Shaping a minibinder for a Psychrobacter excisionase

The binder covers a surface of Psychrobacter excisionase where helices and loops bring together phenylalanines, isoleucines and other nonpolar residues, alongside polar and charged groups. It is a 91-residue minibinder that meets this surface with its second and fourth helices. All structures and outcomes here are computed predictions, untested by experiment.

Target sequence: MKGIYYTTQDIKDIFQWKSSDTIKQRQKSGFLPKPDIKGRPNKWLKVKIDAIVGIDTDPEIQDKLTK

Starting binder: SDELDAGLSEAELDQLQYDMRVRVMAAMRATIRAALLAGESEDVAKRKARREGLKVIRKSKYSRVRAYALGNLDEGVDVSLRMVKLKLAAQ

A model of the two together, with the target as the first chain:
């Protein structure tokens, strides 16, 4: 059973963003919502990110995107 | 327009911005998928998606929601293209 959160690295993998500066820019622009848990790493609820990117509840597609 | 925004809490604004993000992204992905399946280039698909995203954004009554969505529109188009391509490749 996978966790219910994506970490910062998961976000980079899903969106194919190479740097933490991109994460910051996408949060500032509002494209990426604020993390649901602030920490090291920050965490985002999977359901919120999945809705933005259009990942259905298909675990095979989700696993392929995040590893 | 500004007067409509004045009644929003920070939490309400955040939720409206998130909801708009989801709706814009869904419209753009559907547009890109249809364009790519019809054999159109990625450039054409992106242009069509941008137009459709703008149509969705303009439906909001809240100027702050429209401003945030406009500010990340092109980021949304690029992400939408990537996601559609990944889903089509996974079929």
């Amino acid at each position: 059973m996978k966790g219910i959160y994506y970490t910062t690295q998961d976000i980079k993998d899903i969106f194919q963003w190479k740097s933490s500066d991109t994460i910051k820019q996408r949060q500032k622009s509002g494209f990426l919502p604020k993390p649901d848990i602030k920490g090291r790493p920050n965490k985002w609820l999977k359901v919120k990110i999945d809705a933005i990117v259009g990942i259905d509840t298909d675990p095979e597609i989700q696993d392929k995107l995040t590893k | 327009s500004d007067e409509l925004d004045a009644g929003l809490s920070e939490a309400e604004l955040d939720q409206l911005q998130y909801d708009m993000r989801v709706r814009v992204m869904a419209a753009m992905r559907a547009t890109i998928r249809a364009a790519l399946l019809a054999g159109e280039s990625e450039d054409v698909a992106k242009r069509k998606a941008r137009r459709e995203g703008l149509k969705v954004i303009r439906k909001s009554k809240y100027s702050r929601v429209r401003a945030y969505a406009l500010g990340n529109l092109d980021e949304g188009v690029d992400v939408s293209l990537r996601m559609v391509k990944l889903k089509l490749a996974a079929q």

Each step changes the running best, which at first is the starting binder. Residues belong to the binder unless marked as the target's.

What happens with R21S and R82Q together? R21, on helix 2, lies against target F31 and I52, while R82, on helix 4, touches target F15 and Q16 and hydrogen-bonds to the former's backbone. By the model, the variant is far less likely to bind, and it is dropped. It finds no reliable placement on the target. Losing the reach of either arginine could be responsible.

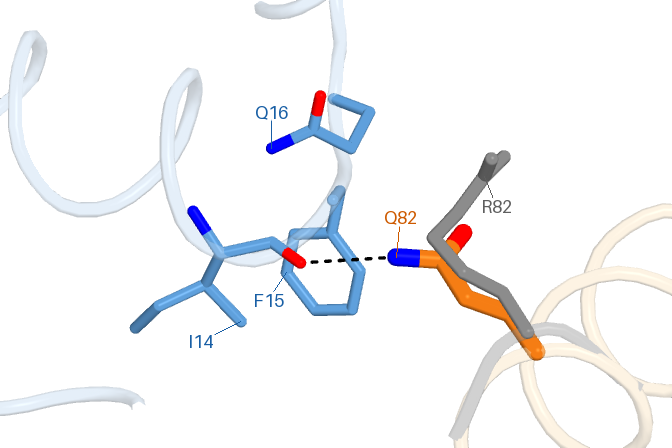
R82Q beside target I14, F15 and Q16, with the old side chain gray, the new one orange and target residues blue. Throughout, dashed lines are the polar contacts of just the one model drawn; the discussion ignores those that don't recur across predictions.

What do Q17G and R82F do? Q17, on helix 2, has no lasting target contact, and R82 meets target F15 and Q16. This design is more likely to bind, by the model, and becomes the running best. G17 makes no steady contact either, while F82 gives up the backbone hydrogen bond and rests against target Q16 and L65. Elsewhere, E10 gains a salt bridge to target K34, and N72 a hydrogen bond to target S29. The new nonpolar contact may help, but neither change can be credited alone.

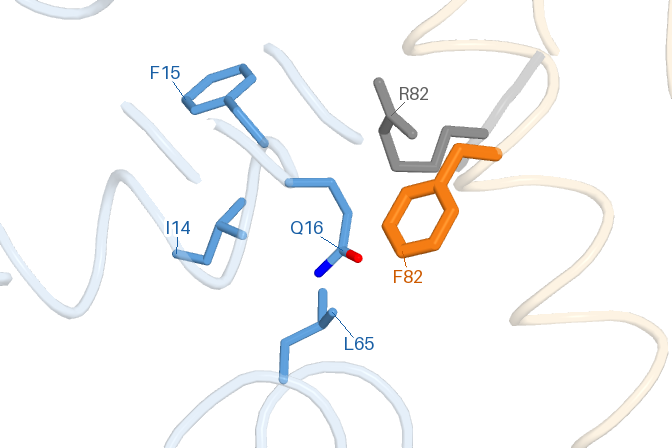
R82F with target I14, F15, Q16 and L65.

How does the design fare with E10W and V22Y? On helix 2, E10 pairs with target K34, and V22 sits against target A51 and I52. Predicted binding becomes far less likely, so neither change is kept. No dependable arrangement emerges. A tyrosine may crowd the space that valine fits, though the salt bridge is removed too.

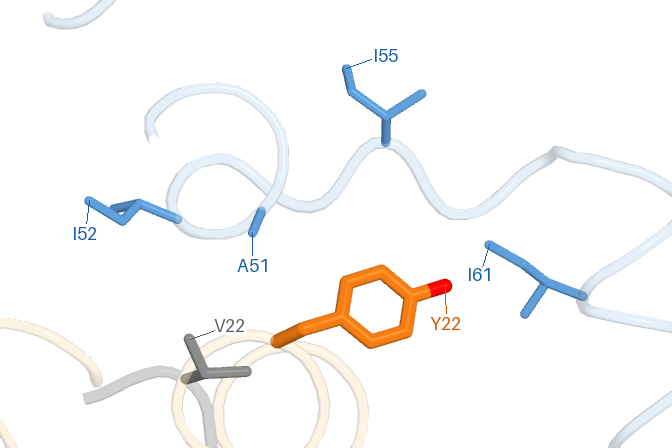
V22Y near target A51, I52, I55 and I61.

What about R21D alone? In the running best, R21 touches target F31 and I52 and hydrogen-bonds to the backbone of target G30 and F31. The model finds the variant far less likely to bind and cannot place it with confidence, so R21 stays. Aspartate is short and cannot donate hydrogen bonds to backbone carbonyls, so it probably fills neither of arginine's roles.

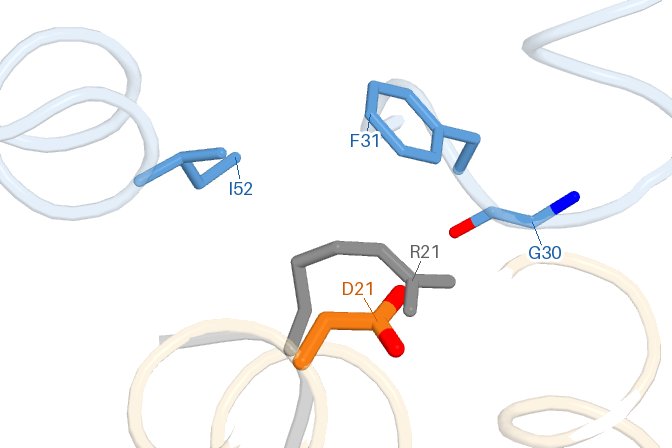
R21D, laid onto the earlier design's pose, with target G30, F31 and I52.

What follows from E75Q? E75, on helix 4, forms a salt bridge with target R26, hydrogen-bonds to target W17 and lies against target R26 and F31. The design is about as likely to bind, by the model, and the running best stands. Q75 keeps both packing contacts and hydrogen-bonds to target R26, suggesting that shape and polarity matter more here than charge.

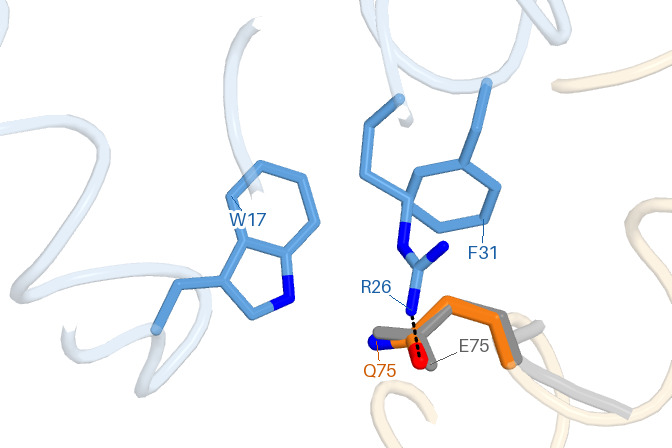
E75Q among target W17, R26 and F31.

How does M25I compare? M25, on helix 2, rests on target F31 and I52. Binding is far less likely in the model, and the change is discarded. The variant has no trustworthy bound position. Both side chains are nonpolar, but isoleucine is shorter and branches near the backbone, so it may not follow the surface as flexible methionine does.

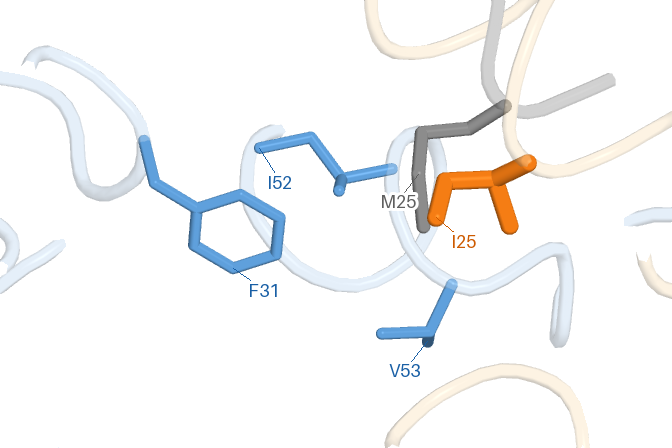
M25I beside target F31, I52 and V53.

What is the effect of N72I? N72, on helix 4, hydrogen-bonds to the backbone and side chain of target S29 and touches target F31. By the model, this design is far less likely to bind, so N72 remains. No convincing complex forms. An isoleucine side chain makes no hydrogen bonds, which plausibly removes an anchor on the target.

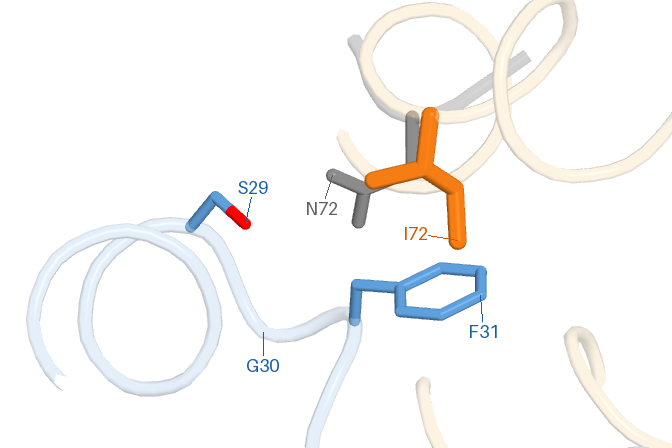
N72I with target S29, G30 and F31.

What comes of pairing V22W with R29I? V22 meets target A51 and I52, while R29, further along helix 2, hydrogen-bonds to the backbone of target I52 and touches target V53. The pair is predicted to make binding far less likely and is set aside. The binder's placement becomes uncertain. Too much bulk at position 22, the lost hydrogen bond at 29, or both could explain this.

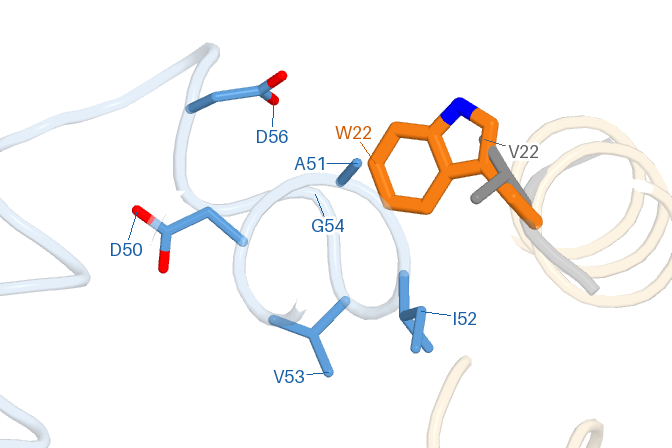
V22W, overlaid on the earlier design's pose, with target D50, A51, I52, V53, G54 and D56.

And E10R with R29V? E10 forms a salt bridge with target K34, and R29 reaches target I52 and V53. The model rates the variant far less likely to bind, and the running best holds. No clear binding position appears. R10 may repel the target lysine, and valine cannot replace the hydrogen bond of R29. Both steps that remove R29 go badly, but neither isolates it.

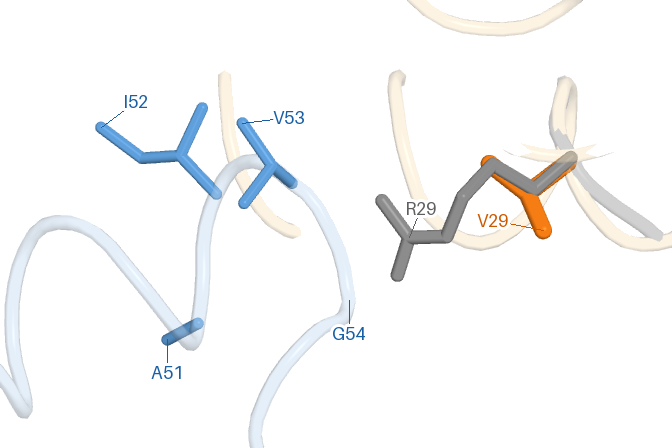
R29V, laid onto the earlier design's pose, with target A51, I52, V53 and G54.

What does Y68Q do? Y68, on helix 4, leans on target S29. The result is more likely to bind, by the model, and Q68 joins G17 and F82 in the running best. Its contact moves to target G30, in the adjoining loop. A slimmer, flexible polar side chain may suit this edge better than a ring, though the contacts alone do not explain the gain.

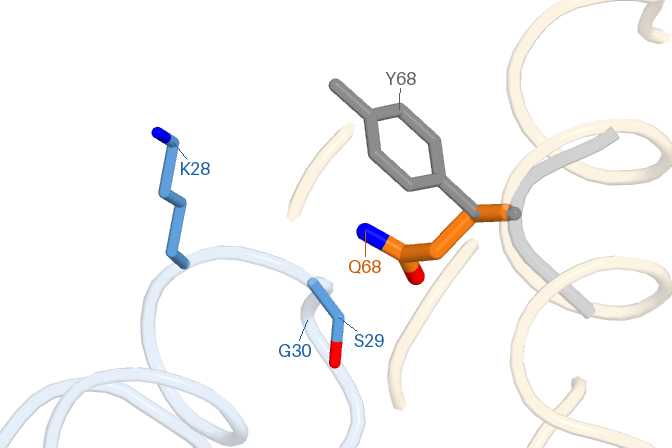
Y68Q near target K28, S29 and G30.

How does the binder respond to M25Y? M25 lies against target F31 and I52. The prediction is that it is far less likely to bind, so methionine stays. Y25 touches the same residues, but N72 loses its hydrogen bond to the backbone of target S29, and L86 loses contact with target I61. The rigid ring may nudge helix 4 out of position. Together with M25I, this suggests a site particular about shape.

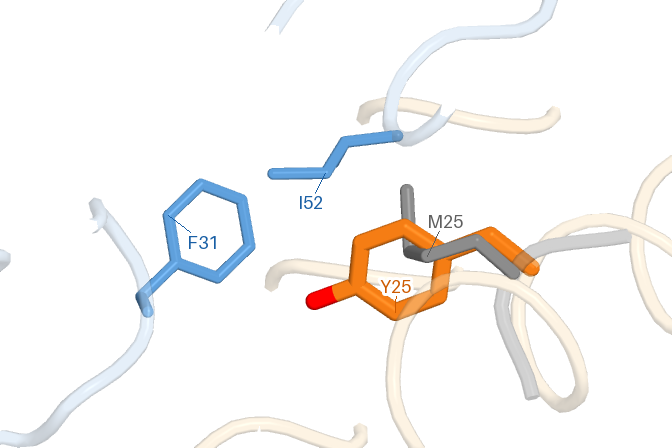
M25Y against target F31 and I52.

What happens with Y18E and F82T? Y18, on helix 2, lies along target K48 and I52 and hydrogen-bonds to that lysine's backbone, while F82 touches target Q16 and L65. By the model, binding is far less likely, and both changes are dropped. E18 only grazes target P33 and K48, and T82 reaches just target Q16. M83 loses target L65, and L86 loses target I61 and L65. Contact thins on both helices, so either change may contribute.

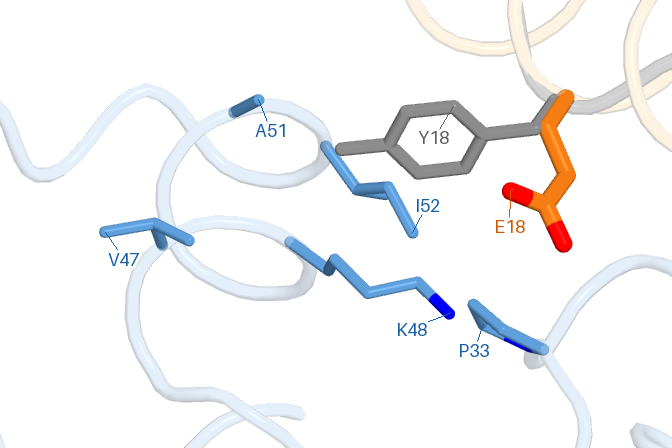
Y18E with target P33, V47, K48, A51 and I52.

What about V22F with L86W? V22 sits against target A51 and I52, and L86, on helix 4, against target I61 and L65. This variant is far less likely to bind in the model and is not kept. F22 retains only target A51, W86 scarcely brushes its partners, and F82 and M83 both lose target L65. The larger rings may hold the surfaces apart. Every aromatic tried at position 22 accompanies a large setback, though always alongside another change.

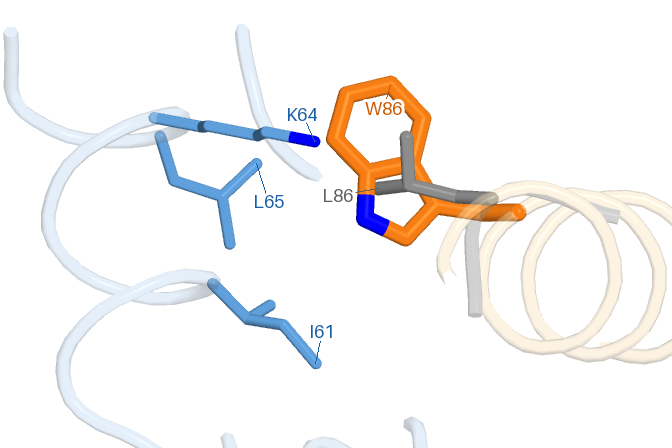
L86W beside target I61, K64 and L65.

How does Y18R fare alone? Y18 contacts target K48 and I52, with a hydrogen bond to the former's backbone. The model makes binding far less likely, so Y18 remains. R18 has no lasting target contact, and D14 loses its salt bridge to target K34. Arginine probably cannot reproduce the ring's packing, and target K48 may repel its charge.

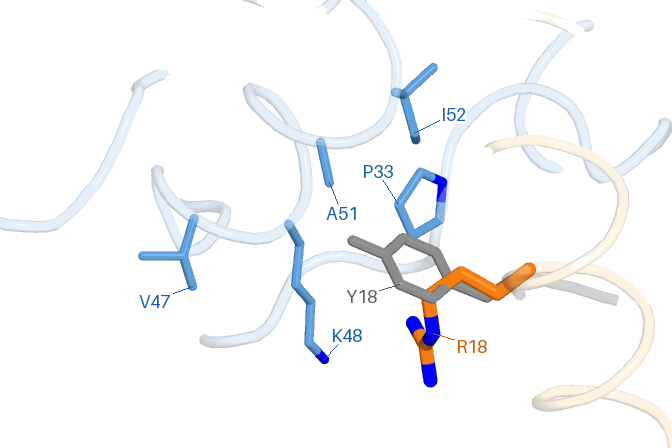
Y18R near target P33, V47, K48, A51 and I52.

What follows from D14S? D14, on helix 2, forms a salt bridge with target K34. The predicted likelihood of binding is about the same, and the running best is unchanged. S14 makes no steady contact. The bridge seems to add little, as is common when water competes for charged groups.

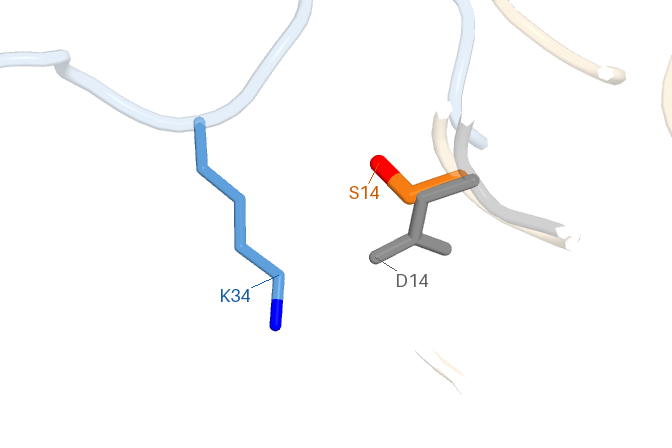
D14S with target K34.

What does F82R, restoring the starting residue, do? F82 rests on target Q16 and L65. By the model, the design is about equally likely to bind, and F82 stays. R82 touches target Q16 and hydrogen-bonds to the backbone of target I14, while M25, E75 and L86 lose packing against target F31, R26 and I61, respectively. The new bond may offset those losses. The tie also cautions against crediting the earlier gain to F82 alone.

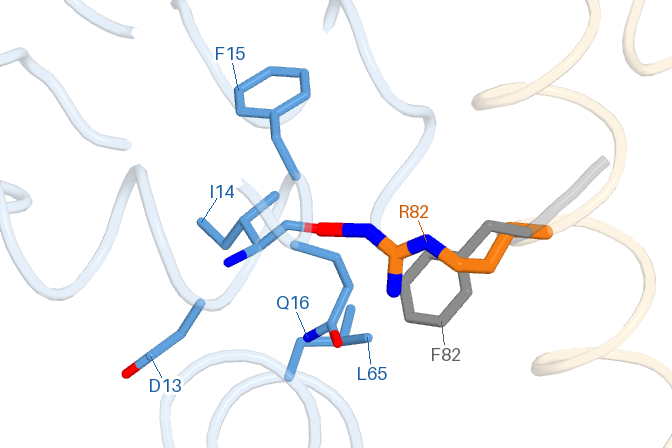
F82R among target D13, I14, F15, Q16 and L65.

What is the effect of D78R? D78, on helix 4, has no consistent contact with the target. The variant is more likely to bind, by the model, and becomes the running best. R78 hydrogen-bonds to the backbone of target F15. Its length and donor groups probably let it use a carbonyl that aspartate cannot.

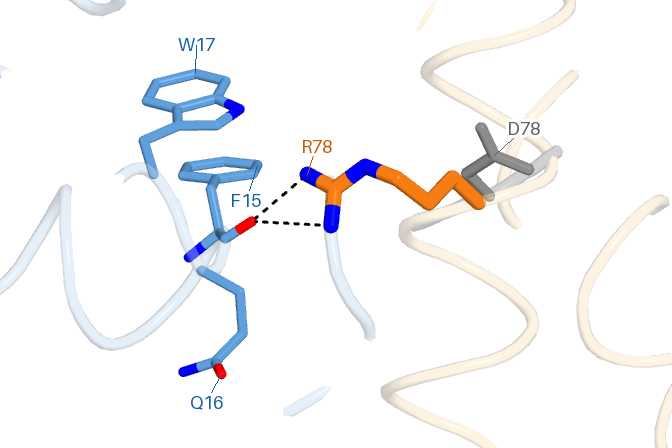
D78R beside target F15, Q16 and W17.

How do Y18G and R78L fare together? Y18 meets target K48 and I52, and R78 bonds to the backbone of target F15. The model finds this design less likely to bind, and it is discarded. Neither G18 nor L78 keeps a steady contact. Other steps support both original residues, so each loss probably contributes.

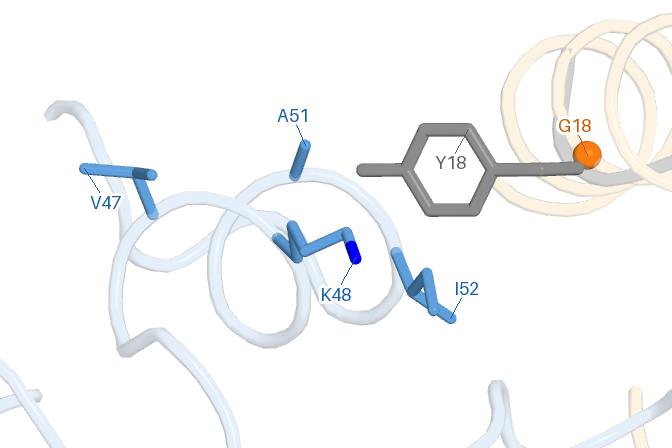
Y18G with target V47, K48, A51 and I52.

The best design overall carries Q17G, Y68Q, D78R and R82F. By the model, it is far more likely to bind than the starting binder, and its interface is predicted with confidence.

Final binder: SDELDAGLSEAELDQLGYDMRVRVMAAMRATIRAALLAGESEDVAKRKARREGLKVIRKSKYSRVRAQALGNLDEGVRVSLFMVKLKLAAQ

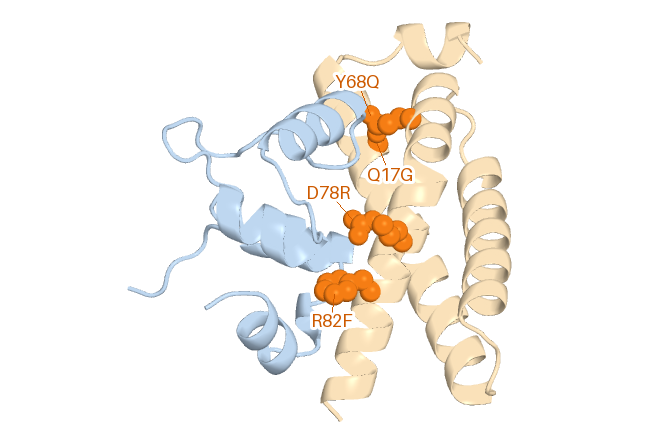
The final complex, with the target pale blue, the binder pale orange and side chains that differ from the start as orange spheres.

The predictions favor a binder that closely covers target F31 and I52. On helix 2, that means tyrosine at 18, a long hydrogen-bond donor such as arginine at 21, and flexible methionine at 25. Small V22 and the backbone-bonding R29 also look worth keeping, though their evidence comes only from paired changes.

On helix 4, the predictions favor glutamine at 68 beside target G30, asparagine at 72 bonding to target S29, and arginine at 78 reaching the backbone of target F15. Nonpolar V79, M83 and L86 extend the covered surface toward target I61 and L65, though none is tested alone. There is latitude for glutamate or glutamine at 75, phenylalanine or arginine at 82, and aspartate or serine at 14. The choices to avoid, by the model, are charged residues at 18, short polar ones at 21, isoleucine or tyrosine at 25, a nonpolar replacement at 72 and, more tentatively, large rings at 22 and 86.